User: My target is a Fic family protein from Euryarchaeota, possibly a single domain of it, and I have a 63-residue minibinder for it.

Target sequence: MEEFTIEEIIGYHKEIIENSDFEGDQGQAGEFLNYGNLDFTIEFSNNYTDPFEKAAYLLHGIAKGHPFVQGNKRLAFLLSSLVLWRTPECYTIISSKEENDAFVREIAKGNKTFEEVTIWLRTIVKKEL

Starting binder: MTKEELKALVNLFYGVFIPGVPKGGKPPDDYDPMYYPAFDDDSPENQAKLRKEYIELLRKVFR

Modelled complex:
Amino acid sequence: MEEFTIEEIIGYHKEIIENSDFEGDQGQAGEFLNYGNLDFTIEFSNNYTDPFEKAAYLLHGIAKGHPFVQGNKRLAFLLSSLVLWRTPECYTIISSKEENDAFVREIAKGNKTFEEVTIWLRTIVKKEL
Amino acid sequence: MTKEELKALVNLFYGVFIPGVPKGGKPPDDYDPMYYPAFDDDSPENQAKLRKEYIELLRKVFR
Repeated sequence: MEEFTIEEIIGYHKEIIENSDFEGDQGQAGEFLNYGNLDFTIEFSNNYTDPFEKAAYLLHGIAKGHPFVQGNKRLAFLLSSLVLWRTPECYTIISSKEENDAFVREIAKGNKTFEEVTIWLRTIVKKEL
Repeated sequence: MTKEELKALVNLFYGVFIPGVPKGGKPPDDYDPMYYPAFDDDSPENQAKLRKEYIELLRKVFR
């Protein structure tokens, strides 16, 4: 299972924010609240051999942990989807936009455990092969 | 991955998987949105097209 570098994740974050027209995003590309939180979350995620647990750890750790000033939910969800795609099964998300928004928002509020996020990810994908 | 591919990836991912607003519209929550104002065609046909483009890009970039 391939690992993200912190530089790659910062690159994803910058693209997310620089292409946004939301007023609160302006000037926030790559702007941290807590760099160490992001660094730890990435490093620890590599302890998981199960791709759903790895994806859930990144999603939960970034959306709830809030390492950037802006874009944490958007980044967290993108990264989790890429972990799942980069499996032999090529898992892709099939849940509705509304479900995705609602669930990830609950993660950011602290209302979902790591285990609940893992289970959710298993239920919302299909194999693309 | 090229810069153009990264931009396409982000735009397609959010166009398929998170709620959007029409161009010129405002997101419901400006503070920390899960919204992307990428386009104003939310039809099932366009969503299927975007999903296909997204998967094609993933196969190109990560394979």

What does the site look like?

Advisor: It is mostly helical. The binder's first helix lies against target Y12, E15, I16, F77 and L78. Its long middle loop reaches target F22 and the stretch from Q70 to R74, and its second helix rests on target W85. Every structure and outcome here is a computed prediction, with no measurement behind it.

User: The first step is Y36A, at a loop tyrosine that only grazes target N19. Does it reduce the binder's predicted affinity?

Advisor: No, predicted affinity rises, and Y36A enters the parent sequence, the best design so far, on which each step builds. A36 has no lasting contact with the target. Binder Y14 gains target N19 and binder D32 hydrogen-bonds to target N72, though binder D42 loses its salt bridge to target K97. Removing a little-used ring may let its neighbours settle.

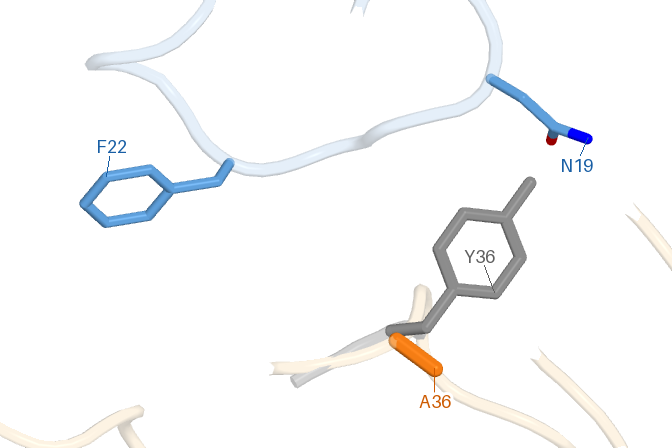
Y36A is shown near target N19 and F22, with the old side chain gray, the new one orange and target residues blue. Dashes in these pictures mark polar contacts in a single prediction; some don't hold up in repeat predictions, and the text doesn't count them.

User: Binder P19, in the loop, rests against target K97 and D101. Is P19Q beneficial, detrimental or neutral?

Advisor: Neutral in the prediction, so the parent sequence keeps proline. Glutamine touches target K97 and E98 and hydrogen-bonds to D101, while binder M34 loses contact with that aspartate. The new bond may only repay the cost of taking polar groups out of water.

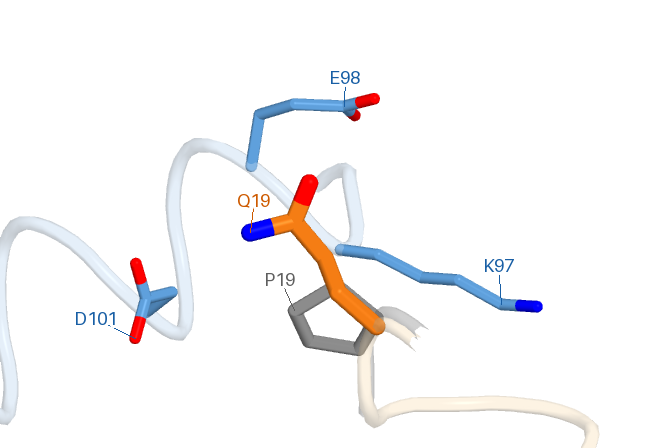
P19Q is shown with target K97, E98 and D101.

User: In the first helix, binder K3 has no regular partner, while F17 touches target I93 and bonds through its backbone to N100. Binder R51, in the second helix, hydrogen-bonds to target T92 and the I93 backbone. Explain what K3R, F17A and R51Y together do to binding.

Advisor: They severely impair predicted binding and are dropped. The binder cannot be placed reliably, so its new contacts are unknown. Losing both a large nonpolar side chain and arginine's hydrogen bonds may be responsible, but no single change can be blamed.

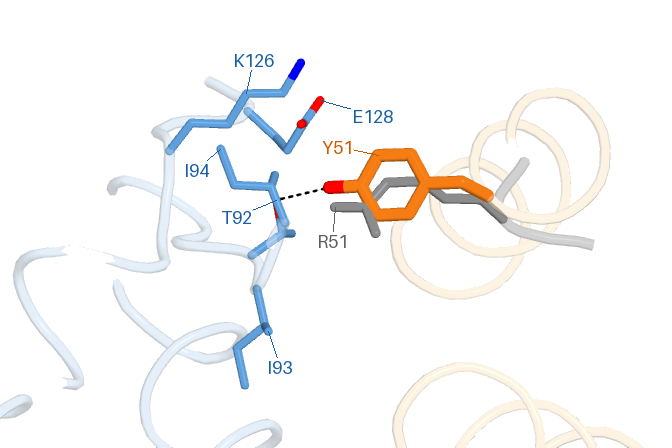
R51Y is shown with target T92, I93, I94, K126 and E128.

User: Binder F13, in the first helix, sits against target F77 and L78. Is the F13D variant a stronger binder?

Advisor: No, it is predicted to be far weaker, with no dependable arrangement on the target. F13 stays. Aspartate would put a charge against a hydrophobic patch, probably shedding water without finding a partner.

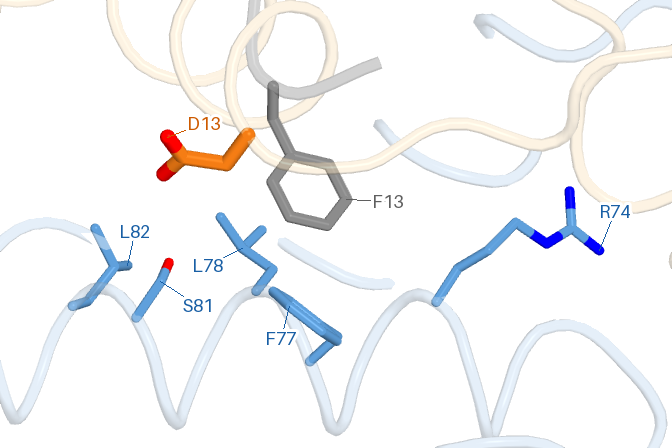
F13D is laid onto the earlier design's pose, beside target R74, F77, L78, S81 and L82.

User: Binder Y14, next to F13, touches target I16, N19 and R74, hydrogen-bonding to R74 and the I16 backbone. Give a verdict on F13I, Y14M and R51L together: tighter, looser or the same?

Advisor: Looser, as modelled, so the parent sequence stands. I13 still meets target F77 and L78, M14 keeps only target R74, and L51 has no persistent contact. Either the missing rings or the lost hydrogen bonds could account for it.

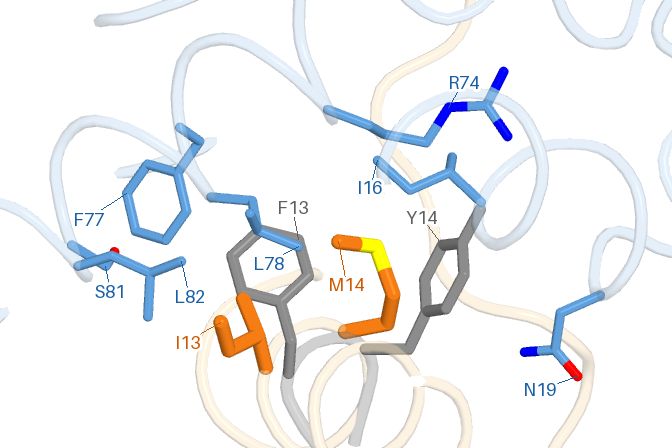
Y14M and F13I are shown with target I16, N19, R74, F77, L78, S81 and L82.

User: Binder V10, in the first helix, contacts target E15 and I16. In the second, Y54 brushes target S81 and L82, and I55 lies on target W85 and E128. Judge V10S, Y54H and I55R together: does binding drop?

Advisor: Yes, predicted binding drops sharply, and none is kept. No trustworthy complex emerges. More polar side chains on both helices may weaken the interface or the binder's own fold.

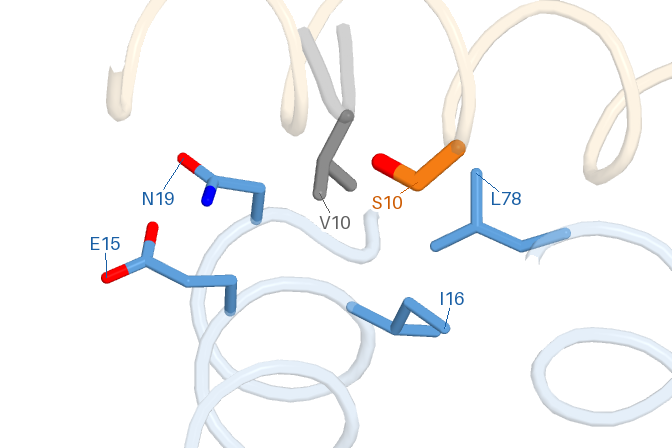
V10S is shown with target E15, I16, N19 and L78.

User: Binder P33, in the loop, leans on target F22 and bonds through its backbone to target R74. Does P33T reduce affinity?

Advisor: No, it raises the computed affinity and joins the parent sequence. Threonine keeps both interactions. Binder V10 gains target N19, binder V21 gains target F22, and a backbone bond to target Q70 passes from binder Y31 to D30. Releasing proline's constraint on the backbone may let the loop fit better.

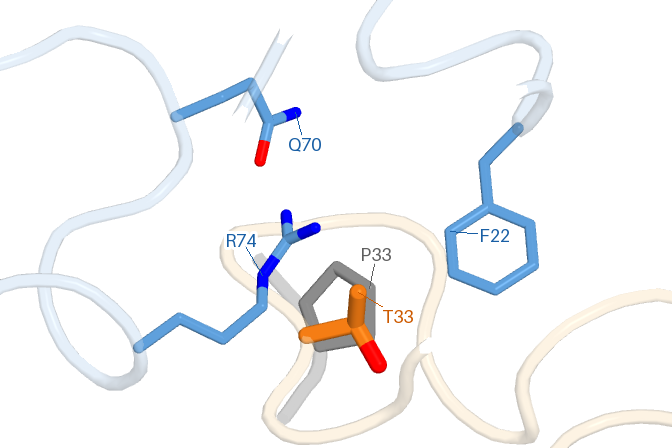
P33T is shown with target F22, Q70 and R74.

User: Binder L6, early in the first helix, touches target Y12 and E15. Choose a label for L6A: beneficial, detrimental or neutral.

Advisor: Neutral, by the prediction, and L6 remains. Alanine keeps target E15 but loses Y12, and binder K7 also slips off target E15. These contacts seem to contribute little.

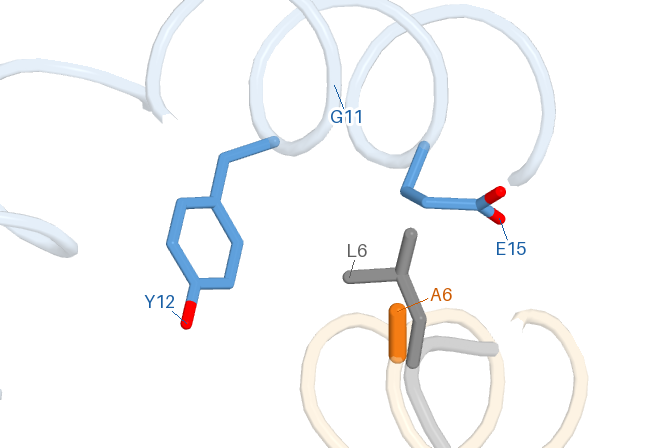
L6A is shown with target G11, Y12 and E15.

User: What does F13L do to binding, replacing the ring that lies on target F77 and L78?

Advisor: It greatly impairs modelled binding and is discarded. Leucine reaches target L78 but no longer F77. Since aspartate also fares badly, and isoleucine belongs to a losing combination, the patch probably needs phenylalanine's size and flat shape as well as its hydrophobicity.

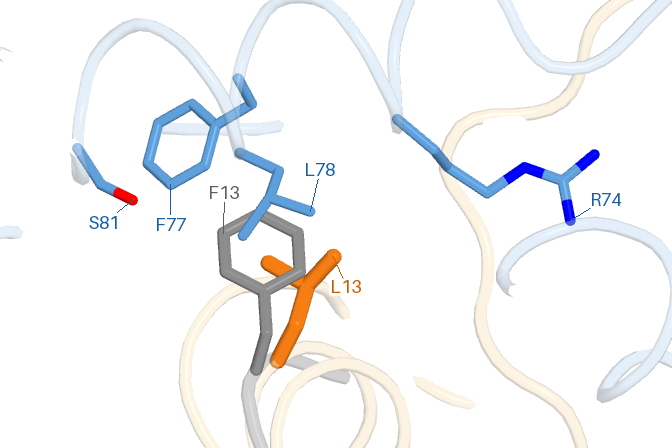
F13L is shown with target R74, F77, L78 and S81.

User: Binder N11, in the first helix, skims target N19, and I18, in the loop, skims target F77 and K97. Binder Y14 still hydrogen-bonds to target I16 and R74. Is the variant with N11K, Y14A and I18L a stronger binder?

Advisor: Yes, it is predicted to be stronger, and all three changes carry forward. K11 and A14 only graze target N19, while L18 settles against target R74. Binder K3 gains salt bridges to target E15 and E18. Leucine may take over some of the tyrosine's packing, though the credit cannot be divided. The tyrosine's hydrogen bonds appear dispensable in this combination.

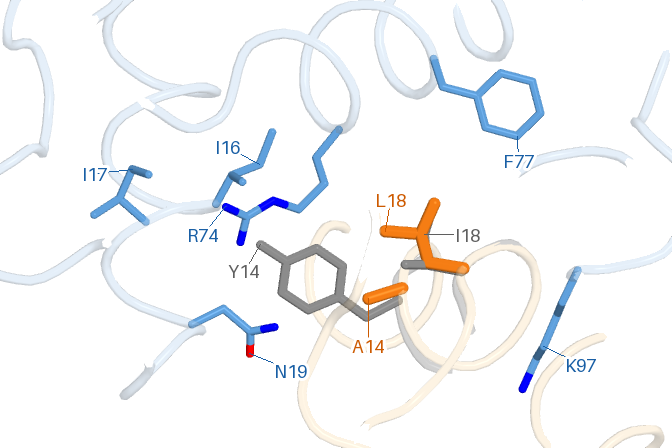
Y14A and I18L are shown with target I16, I17, N19, R74, F77 and K97.

User: In the first helix, binder K7 touches target E15 and F17 touches target I93. In the second, R59 lies on target W85 and bonds to the L129 backbone. With K7N, F17D and R59F, is binding tighter, looser or the same?

Advisor: About the same, as computed, so none is adopted. N7 hydrogen-bonds to target E15 and N19, and F59 contacts target W85 and L129. D17 keeps both target I93 and the backbone bond to target N100, suggesting that position 17 can do without a ring here.

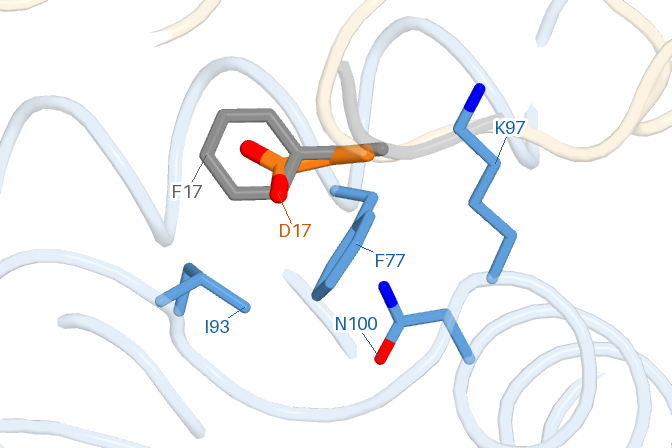
F17D is shown with target F77, I93, K97 and N100.

User: Binder R51 bonds to target T92 and I93 but sits near the like charge of target K126. Further along its helix, L58 and R59 touch target W85. Judge R51D, L58M and R59Q together: does binding drop?

Advisor: No, predicted binding holds steady, and the parent sequence is unchanged. D51 loses hold of the target, M58 touches target L82 and W85, and Q59 keeps target W85. The bonds from R51 may be worth little, or relief of charge repulsion and the methionine's packing may offset their loss.

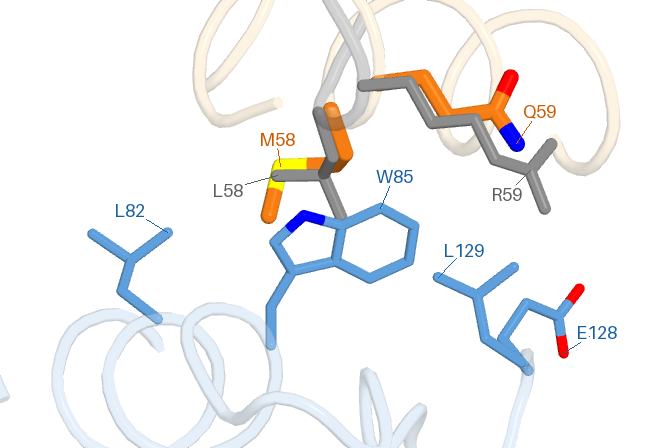
L58M and R59Q are shown with target L82, W85, E128 and L129.

User: Binder loop residues V21 and P27 both contact target F22, and F17 lies on target I93. Do F17N, V21P and P27S together reduce affinity?

Advisor: Yes, they reduce the expected affinity and are set aside. N17 keeps the backbone bond to target N100 but loses I93, and neither P21 nor S27 holds target F22. Uncovering that ring is a plausible cause, though this step isolates nothing.

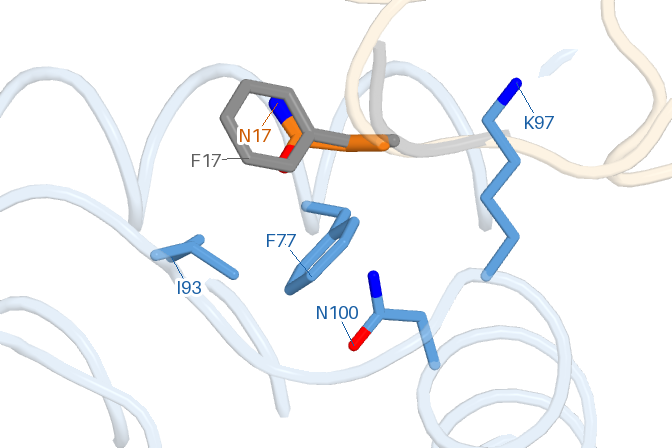
F17N is shown with target F77, I93, K97 and N100.

User: Binder D29, in the loop, forms a salt bridge with target R105. Which label fits D29Q: beneficial, detrimental or neutral?

Advisor: Neutral is the prediction, so D29 stays. Glutamine gives up the bridge and just brushes target F22. Salt bridges often add little where water competes for both charges, which may apply here.

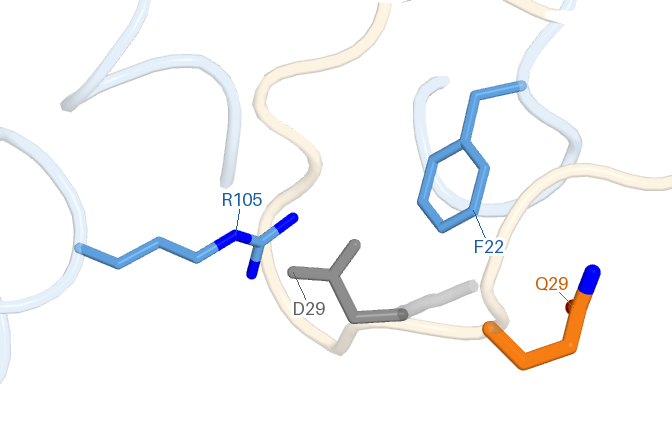
D29Q is shown with target F22 and R105.

User: Binder D32, in the loop, nestles against target H66, hydrogen-bonds along Q70 to K73 and pairs with the charge of K73. Binder L58 touches target W85, and F62, near the chain's end, touches target L82, W85 and R86. Explain what D32E, L58Y and F62V do to binding.

Advisor: They impair predicted binding and are not retained. E32 preserves the salt bridge and a similar bonding network, Y58 meets target W85 and C90, and V62 keeps only target R86. Lost hydrophobic cover at position 62 could be the cost, as could strain from the longer acid or the bulkier tyrosine.

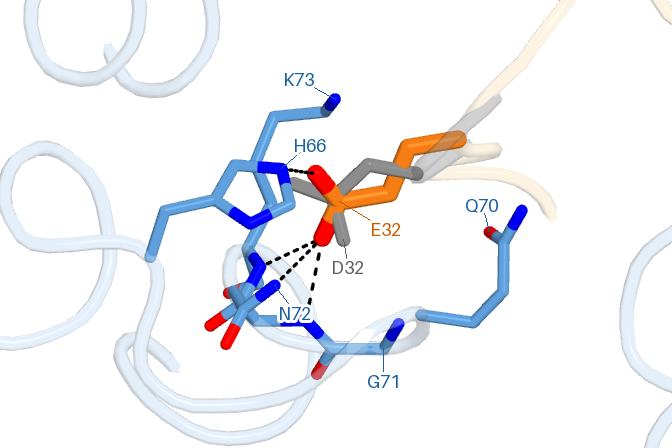
D32E is shown with target H66, Q70, G71, N72 and K73.

User: Binder L18 rests on target R74. Is the L18G variant a stronger binder?

Advisor: No, it is modelled as much weaker, so leucine stays. Glycine loses target R74 and makes a backbone bond to target K97, while binder F17 loses its bond to target N100. Removing the side chain probably leaves a gap and loosens the start of the loop.

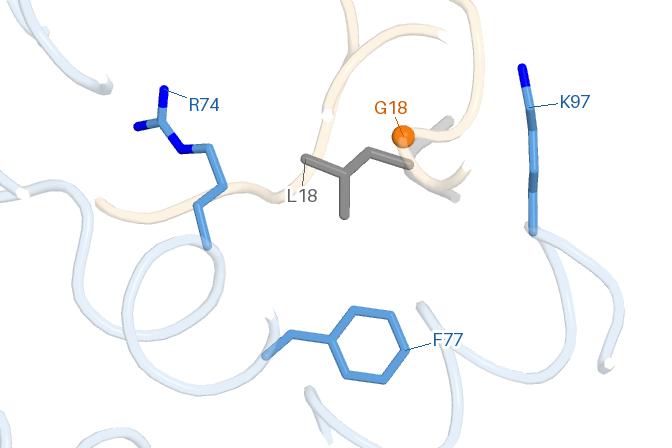
L18G is shown with target R74, F77 and K97.

User: Binder V21 touches target F22. Give a verdict on V21P alone: tighter, looser or the same?

Advisor: Looser in the prediction, and valine is kept. Proline still touches target F22, but binder P27 loses that ring and binder D32 loses target H66. Proline may bend the loop unfavorably, which could also contribute to the earlier loss with F17N and P27S.

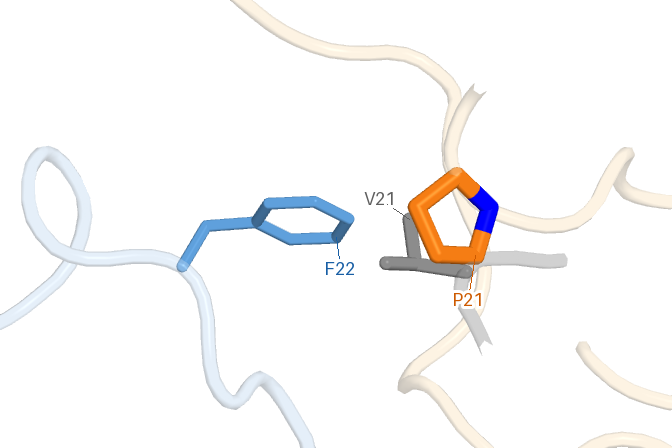
V21P is shown with target F22.

User: Which design is best overall?

Advisor: The one carrying N11K, Y14A, I18L, P33T and Y36A, which is predicted to bind far better than the start, with a confidently modelled interface.

Its sequence: MTKEELKALVKLFAGVFLPGVPKGGKPPDDYDTMYAPAFDDDSPENQAKLRKEYIELLRKVFR

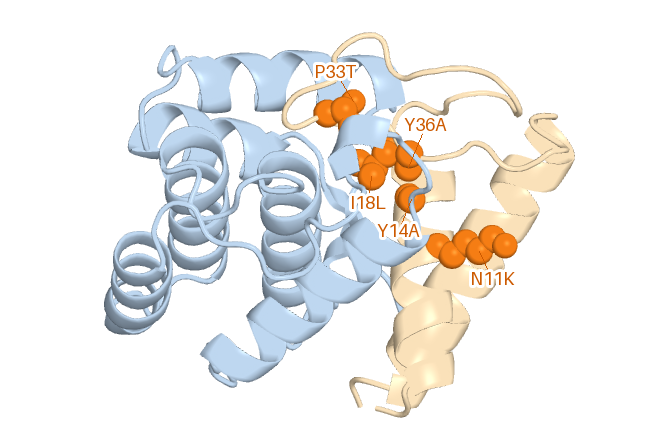
The whole final complex is shown with the target pale blue, the binder pale orange and side chains that differ from the start as orange spheres.

User: What does this target want from a binder?

Advisor: The predictions most clearly favor phenylalanine at binder position 13, against target F77 and L78, and a nonpolar side chain such as leucine at 18, against target R74. In the binder's loop, they favor valine at 21 and threonine at 33 beside target F22, with a small alanine at 36.

With less certainty, because the changes come in groups, they favor keeping binder V10 against target E15 and I16, binder I55 and F62 around target W85, and binder D32 against target Q70 to K73. Binder positions 6, 19 and 29 tolerate the single changes tried, while 7, 17, 51, 58 and 59 accept some combinations.

The predictions argue against aspartate or even leucine at binder position 13, glycine at 18, proline at 21, and making positions 10, 54 and 55 more polar together.